# Shaping a nanobody against an MpsC domain protein

A phenylalanine projects from a helix at this site, with tyrosines, lysines and polar loops nearby. The target is the Na+-translocating membrane potential-generating system MpsC domain-containing protein of Candidatus Epulonipiscium sp. Every binding outcome here is computed from predicted structures, and nothing is measured.

Target: MKQNKEKLSKIIDEILTYLFSIGATDISVRVQEKEKEFIVHIQSDFALGHEKKIKQMSKFLNVPRQRDMEEYYWNLTGTSHVGKELFVVGIMIDRVEISTEGQQLEIYLYRQK

Starting nanobody: QVQLQESGGGLVQAGGSLRLSCAGSGRSEEILMMAWFRQAPGKEREFVSSILVHVPLEVYRDSVKGRFTIARDNAANAVYLQMNSLKPEDTAVYYCAATQLGERYYYWGQGTQVTVSS

Backbone model:
Amino acid sequence: MKQNKEKLSKIIDEILTYLFSIGATDISVRVQEKEKEFIVHIQSDFALGHEKKIKQMSKFLNVPRQRDMEEYYWNLTGTSHVGKELFVVGIMIDRVEISTEGQQLEIYLYRQK
Amino acid sequence: QVQLQESGGGLVQAGGSLRLSCAGSGRSEEILMMAWFRQAPGKEREFVSSILVHVPLEVYRDSVKGRFTIARDNAANAVYLQMNSLKPEDTAVYYCAATQLGERYYYWGQGTQVTVSS
């Protein structure tokens, strides 16, 4: 429960870094704190030719949350901002939903407190 | 479904070394991470080390850092844990674990006993 907001901020930062790497120019982020979970809703554009990177994002974010490893990973620095950081994000979230339409991307991230 | 089999456990004197192996079979998707956990009698299972498939990033619990080394053999679909300078506190059943692409759970091996005598 402690550090939940700090970890959430790190998760969002890593997602934004990835979105910039695929050419995002217009990103919105909405964070909702519910009684038992946080919900992060992200909407973004992306540049043509990055459809494979969207698939890669989905792959790396769709792993089980790993609470016992989370404490060792969430302070990590000095790694690449492409693909690699998203696996670290993935083990820190309970569920992700990603969809695209044209050059628009929508992400929902769920993290239980 | 991934099936994991650990080997290399045994009895060793303090200060000695062991090398654990974990072989995977039966997978249908890409493995994203392989890890070692351990559980001593009467204690909760704890993280020991992990290695990510797509990034040369190895992570260790603080108490084993510098003594244990994790490595992956991609050709053999296996992971190894080299354990040096073993201490009685390292006595536990060691479990191999893996995650696959598109999965929301770990696959677990059955464990291998490591006993370090003083």

Numbering runs sequentially along each chain. Swaps are always in the binder, and each mutant is built on and compared with the reference, the best design so far.

## Isoleucine in place of Leu52, histidine in place of Arg104

Problem: How do these CDR2 and CDR3 swaps fare?

Solution: Predicted stability is essentially unchanged. Ile52 keeps target Phe87 and adds Tyr73. His104 still hydrogen-bonds to target Asn62 but loses the Asp94 backbone, so gains and losses may cancel.

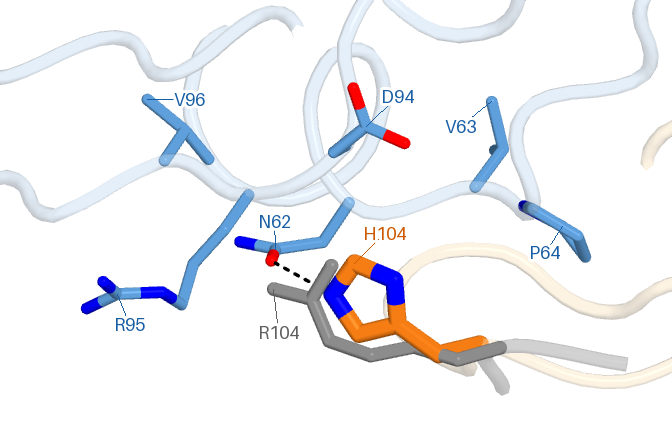
Histidine in place of Arg104 near target Asn62 and Asp94, with the old side chain gray, the new orange and target residues blue. Only one of the repeated predictions is pictured each time, with dashes for its possible hydrogen bonds; the text goes by what most predictions agree on, which may be fewer bonds.

## Phenylalanine in place of Leu32, tyrosine in place of Leu52

Problem: What do rings in CDR1 and CDR2 do?

Solution: They make little predicted difference. Phe32 trades target Phe60 for Val63, and Tyr52 hydrogen-bonds to target Tyr73. Both still meet target Phe87, but binder Met33 loses its packing.

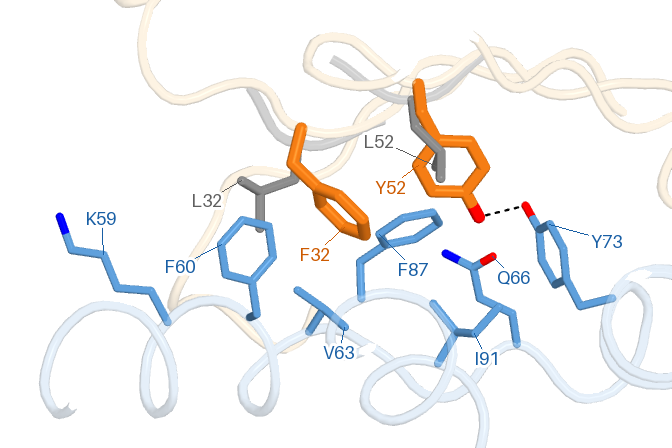
Phe32 and Tyr52 in place of leucines, near target Phe60, Tyr73 and Phe87.

## Arginine in place of Glu30, tyrosine in place of Arg104

Problem: What follows from changing CDR1 and CDR3 together?

Solution: The pair is predicted to destabilize the complex. No reliable pose emerges. Glu30 has no lasting target contact, so losing Arg104's hydrogen bonds is the likelier cause.

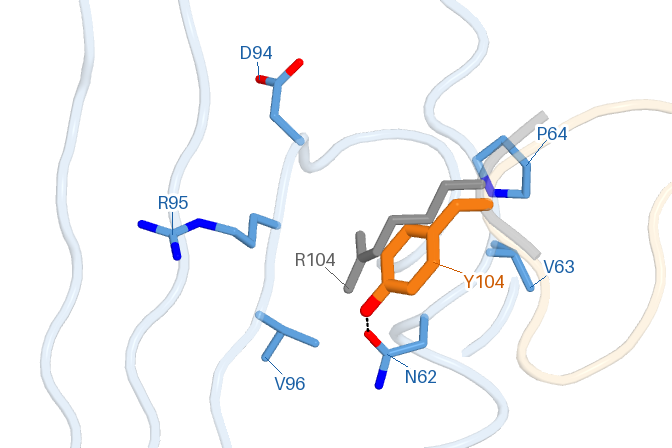
Tyrosine in place of Arg104, near target Asn62 and Asp94.

## Threonine in place of Ser50, phenylalanine in place of Leu57

Problem: Does extra CDR2 bulk matter?

Solution: The modelled complex is about as stable as before. Thr50 exchanges a hydrogen bond to target Tyr73 for packing against Met69. Phe57 leaves target Tyr73 for Lys84 and Val88, keeping Leu76.

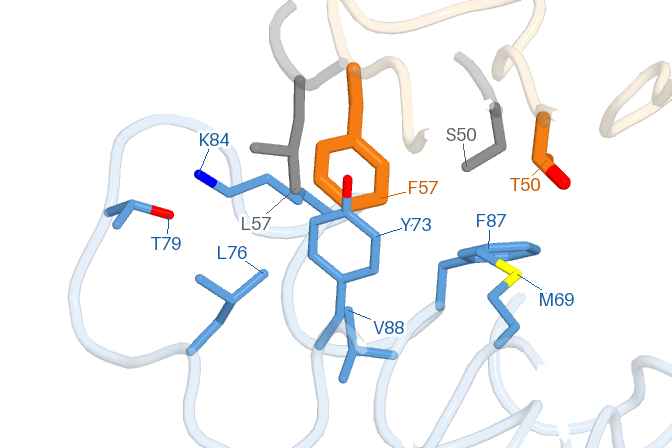
Thr50 and Phe57 in place of serine and leucine, near target Met69, Tyr73 and Leu76.

## Isoleucine in place of His54, methionine in place of Tyr106

Problem: What happens without these CDR2 and CDR3 rings?

Solution: This mutant is predicted to stabilize the complex and becomes the reference. Ile54 keeps target Phe60 and adds Gly83, perhaps fitting more snugly. Met106 retains target Gln66 but loses Met69. Neither swap can be credited alone.

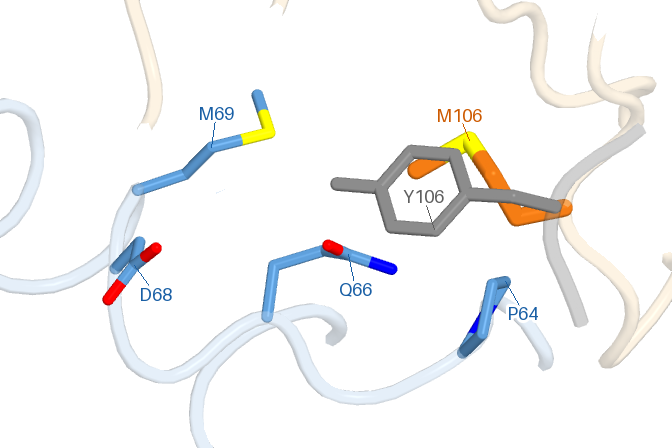
Methionine in place of Tyr106, near target Gln66 and Met69.

## Phenylalanine in place of Thr99, leucine in place of Arg104

Problem: How does a more hydrophobic CDR3 fare?

Solution: Destabilization is predicted. Phe99 leaves target Val63 and Pro64 for Gln66, Phe87 and Ile91. Leu104 still touches target Asn62, but its nonpolar side chain cannot bond to the Asp94 backbone, a plausible cost.

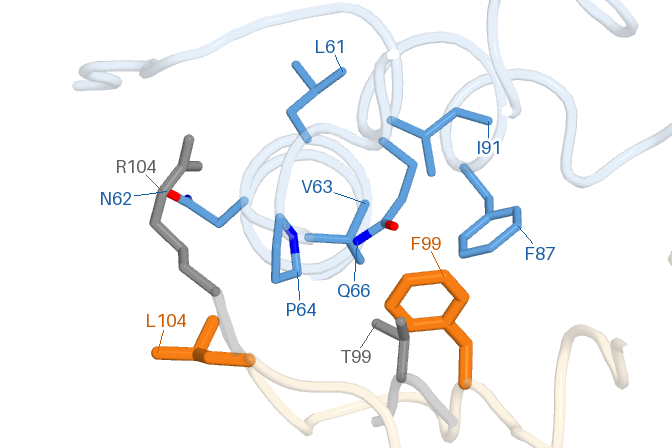
Phe99 and Leu104 in place of threonine and arginine, near target Asn62, Pro64 and Phe87.

## Threonine in place of Val55

Problem: Does a hydroxyl at this CDR2 position matter?

Solution: The swap is predicted to be neutral. Similar in shape to valine, Thr55 keeps target His81 and also touches Lys84, suggesting that this spot tolerates polarity.

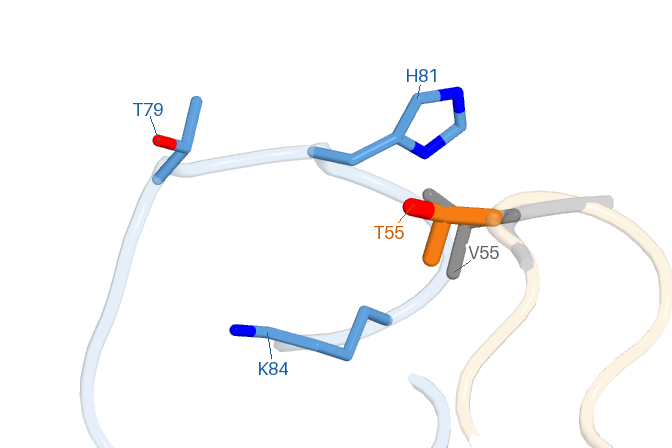
Threonine in place of Val55, near target His81 and Lys84.

## Serine in place of Leu52, phenylalanine in place of Tyr105

Problem: What comes of trimming CDR2 and CDR3 side chains?

Solution: Predicted stability falls. Leu52 reaches target Tyr73, Lys84 and Phe87, whereas little Ser52 reaches only Phe87. Either ring at binder position 105 merely grazes target Pro64, so lost packing at 52 seems likelier to blame.

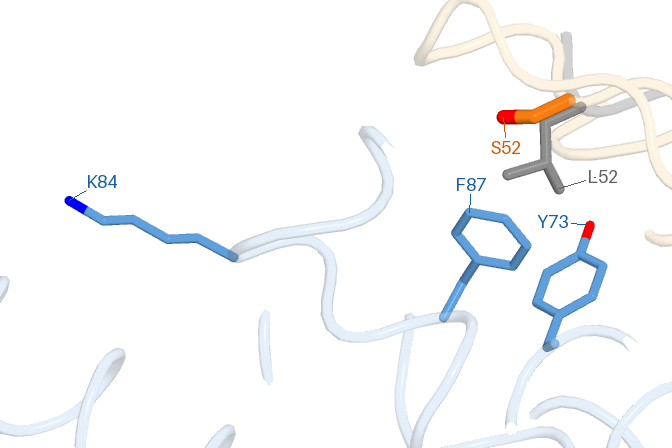
Serine in place of Leu52, near target Tyr73, Lys84 and Phe87.

## Serine in place of Gly102, glycine in place of Tyr105

Problem: What does relocating a CDR3 glycine do?

Solution: The swaps are predicted to destabilize the complex. The pose shifts, Ser102 lacks glycine's backbone hydrogen bond to target Lys59, and Gly105 makes no stable contact. The loop's preferred shape may have changed.

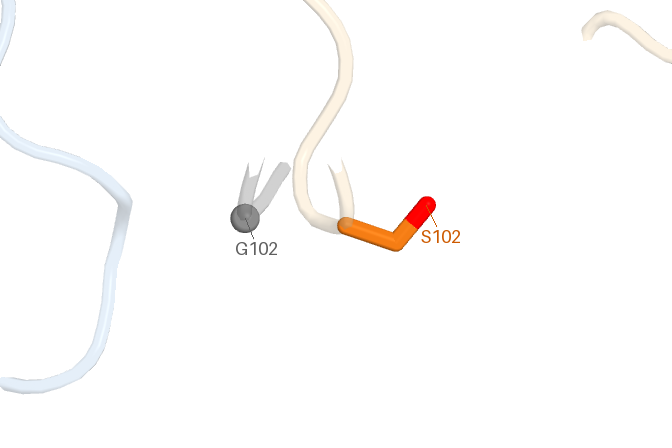
Serine in place of Gly102, with the old binder overlaid on the new pose and no target residue close enough to draw.

## Asparagine in place of Gly102

Problem: How does an amide fare here in CDR3?

Solution: It is predicted to stabilize the complex, giving a new reference. Asn102 keeps the backbone bond to target Lys59, packs against that lysine and hydrogen-bonds to target Asn62. These additions probably explain the gain.

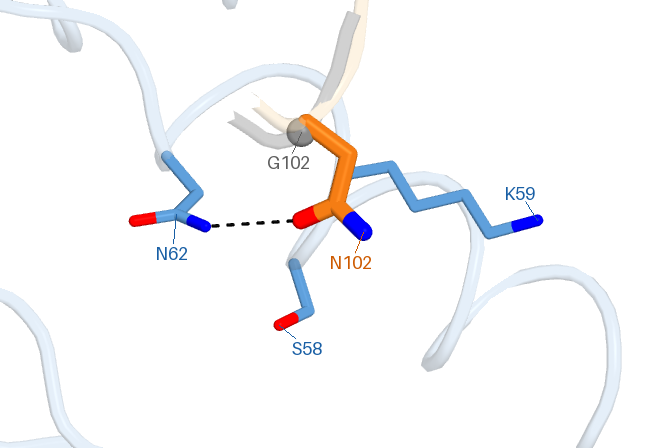
Asparagine in place of Gly102, near target Lys59 and Asn62.

## Valine in place of Ser50, leucine in place of Ile54

Problem: What do these aliphatic CDR2 swaps do?

Solution: Strong destabilization is predicted, without a dependable pose. Valine lacks the hydroxyl that bonds to target Tyr73, and leucine may fit differently against target Phe60 and His81. Their effects cannot be separated.

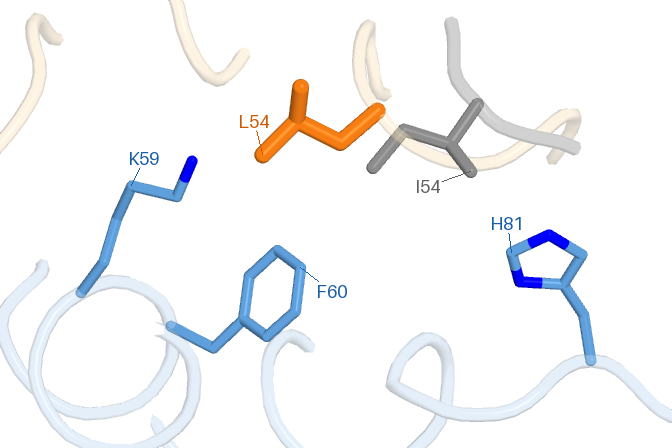
Leucine in place of Ile54, near target Phe60 and His81.

## Asparagine in place of Met33, arginine in place of Tyr105

Problem: How do these polar CDR1 and CDR3 swaps fare?

Solution: Together they are predicted to stabilize the complex, and both enter the reference. Asn33 loses target Met69, keeps Phe87 and hydrogen-bonds to Tyr73, while Arg105 only brushes target Pro64. Binder Thr99 gains a hydrogen bond to target Gln66, so the benefit may be partly indirect.

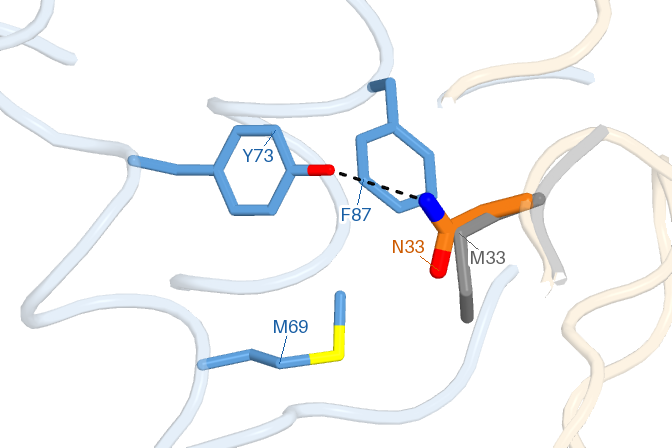
Asparagine in place of Met33, near target Met69, Tyr73 and Phe87.

## Phenylalanine in place of Leu52, asparagine in place of Arg104

Problem: What if CDR2 gains bulk while CDR3 loses some?

Solution: Predicted stability drops sharply, and the pose is uncertain. Asparagine is probably too short to match Arg104's bonds to the target Val63 and Asp94 backbones. Phe52 may contribute by crowding target Phe87, although tyrosine is tolerated there earlier.

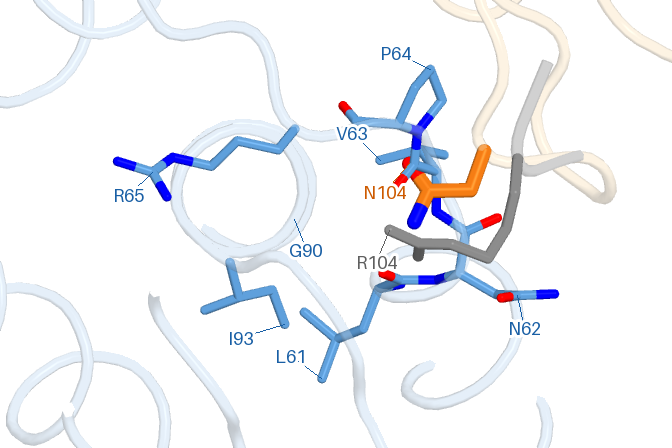
Asparagine in place of Arg104, overlaid on the earlier pose near target Asn62 and Val63.

## Arginine in place of Ser50, asparagine in place of Leu52

Problem: How does this polar CDR2 pair fare?

Solution: It is predicted to destabilize the complex severely. No trustworthy pose results. Arginine may not fit where serine meets target Tyr73, and asparagine offers target Phe87 less hydrophobic surface.

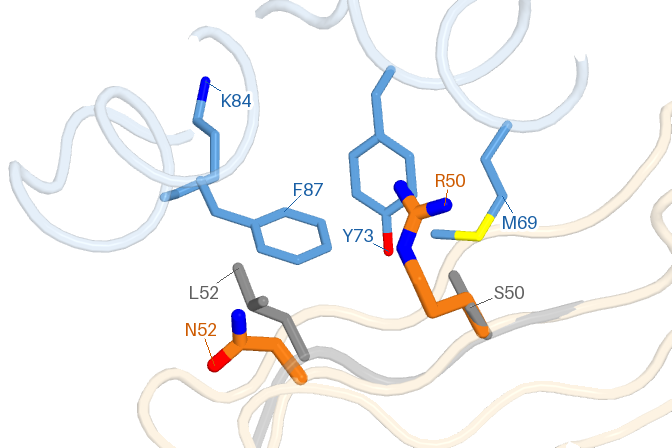
Arg50 and Asn52 in place of serine and leucine, overlaid on the earlier pose near target Tyr73 and Phe87.

## Leucine in place of Val55, tyrosine in place of Asn102

Problem: What do larger CDR2 and CDR3 side chains do?

Solution: The modelled complex is heavily destabilized, with no convincing pose. Tyrosine removes the amide that bonds to target Asn62, and leucine might crowd target His81. Either could be responsible.

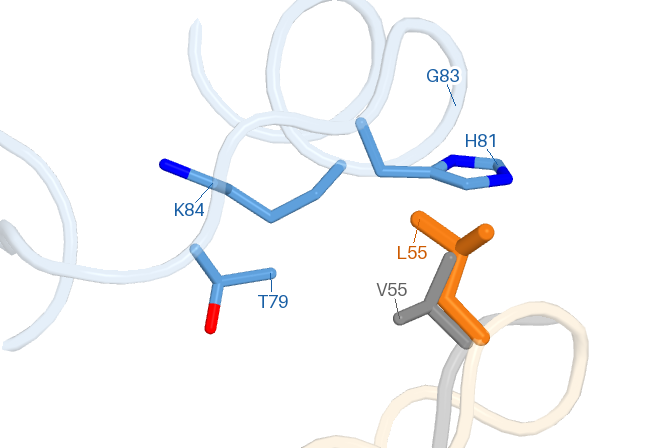
Leucine in place of Val55, overlaid on the earlier pose near target His81 and Lys84.

## Isoleucine in place of Leu52, aspartate in place of Val55

Problem: What do an isomer and an acid do in CDR2?

Solution: Stabilization is predicted, and this mutant becomes the reference. Ile52 adds target Tyr73 to its packing. Asp55 keeps target His81 and forms a salt bridge and a backbone hydrogen bond with Lys84. Charge pairing plausibly helps, though it is not tested alone.

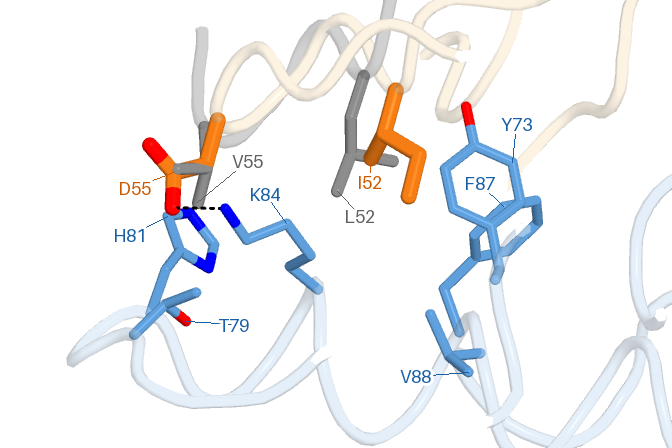
Ile52 and Asp55 in place of leucine and valine, near target Tyr73, Lys84 and Phe87.

## Aspartate in place of Leu57, leucine in place of Asn102

Problem: What if CDR2 gains an acid and CDR3 loses an amide?

Solution: A large loss of stability is predicted. Asp57 forms a salt bridge with target Lys84 but abandons Tyr73. Leu102 loses the hydrogen bonds to target Lys59 and Asn62. The bridge apparently cannot compensate.

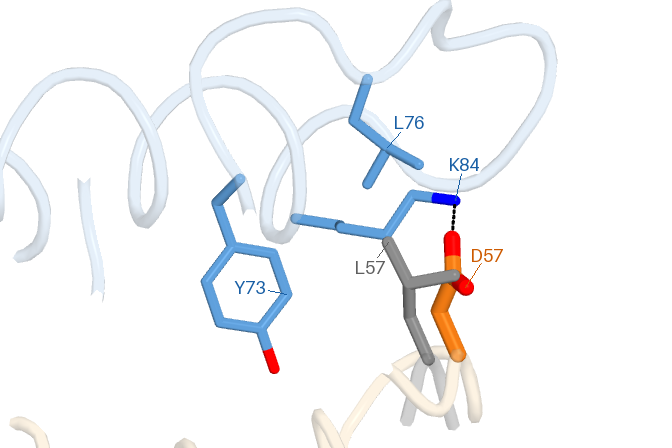
Aspartate in place of Leu57, near target Tyr73, Leu76 and Lys84.

## Glutamate in place of Ile52, serine in place of Met106

Problem: How do polar replacements in CDR2 and CDR3 fare?

Solution: They are predicted to destabilize the complex greatly, leaving the pose unresolved. Glutamate would put charge between target Tyr73 and Phe87, and serine probably forfeits methionine's packing against target Pro64 and Gln66.

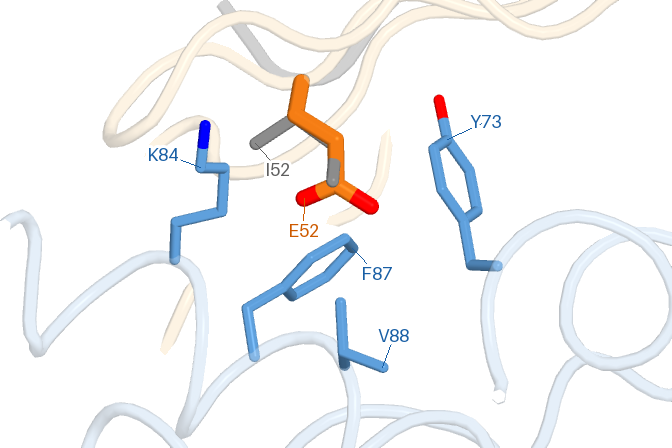
Glutamate in place of Ile52, overlaid on the earlier pose near target Tyr73 and Phe87.

## Leucine in place of Thr99

Problem: What does this lone CDR3 swap do?

Solution: Marked destabilization is predicted. Leu99 still packs against target Val63, Pro64 and Phe87, but cannot hydrogen-bond to Gln66. Losing the hydroxyl, adding bulk, or both may explain it.

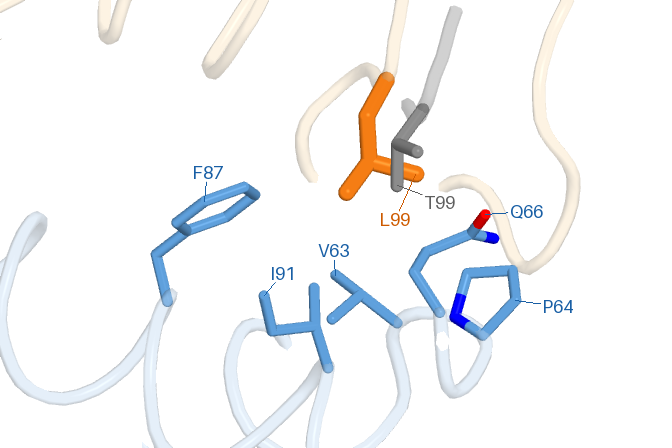
Leucine in place of Thr99, near target Pro64, Gln66 and Phe87.

## What this target wants

The best design carries Asn33, Ile52, Ile54, Asp55, Asn102, Arg105 and Met106. Its interface is confidently modelled, and its complex is predicted to be far more stable than the starting one.

Final nanobody: QVQLQESGGGLVQAGGSLRLSCAGSGRSEEILNMAWFRQAPGKEREFVSSIIVIDPLEVYRDSVKGRFTIARDNAANAVYLQMNSLKPEDTAVYYCAATQLNERRMYWGQGTQVTVSS

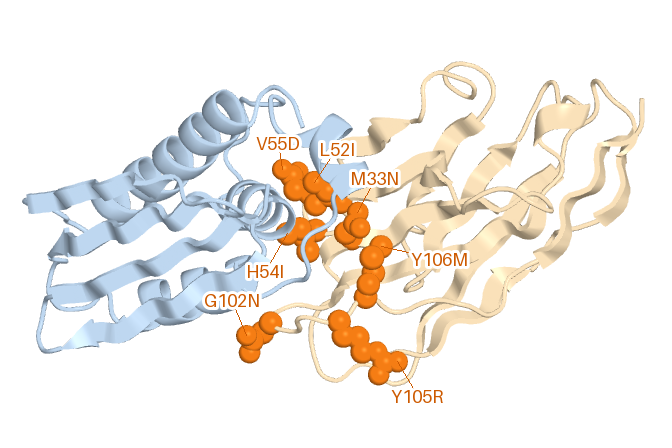
The final complex, with the target pale blue, the binder pale orange and the changed side chains as orange spheres.

The predictions favor hydrophobic binder residues at 52 and 57 against target Tyr73 and Phe87, with a small hydroxyl-bearing residue at 50. Binder Leu32 also meets target Phe87, while framework Phe37 and Phe47 cover target Met69. Beside target His81, they favor Ile54 and Asp55, the latter paired with target Lys84.

In CDR3, they favor hydrogen-bonding side chains: Thr99 for target Gln66, Asn102 for target Asn62, and Arg104 for target Asn62 and the Asp94 backbone.

They disfavor large hydrophobic replacements at those CDR3 positions, polar residues such as serine, asparagine or glutamate at 52, arginine at 50 and aspartate at 57. Most of this evidence comes from paired swaps, and only Asn102's benefit and Leu99's penalty are isolated.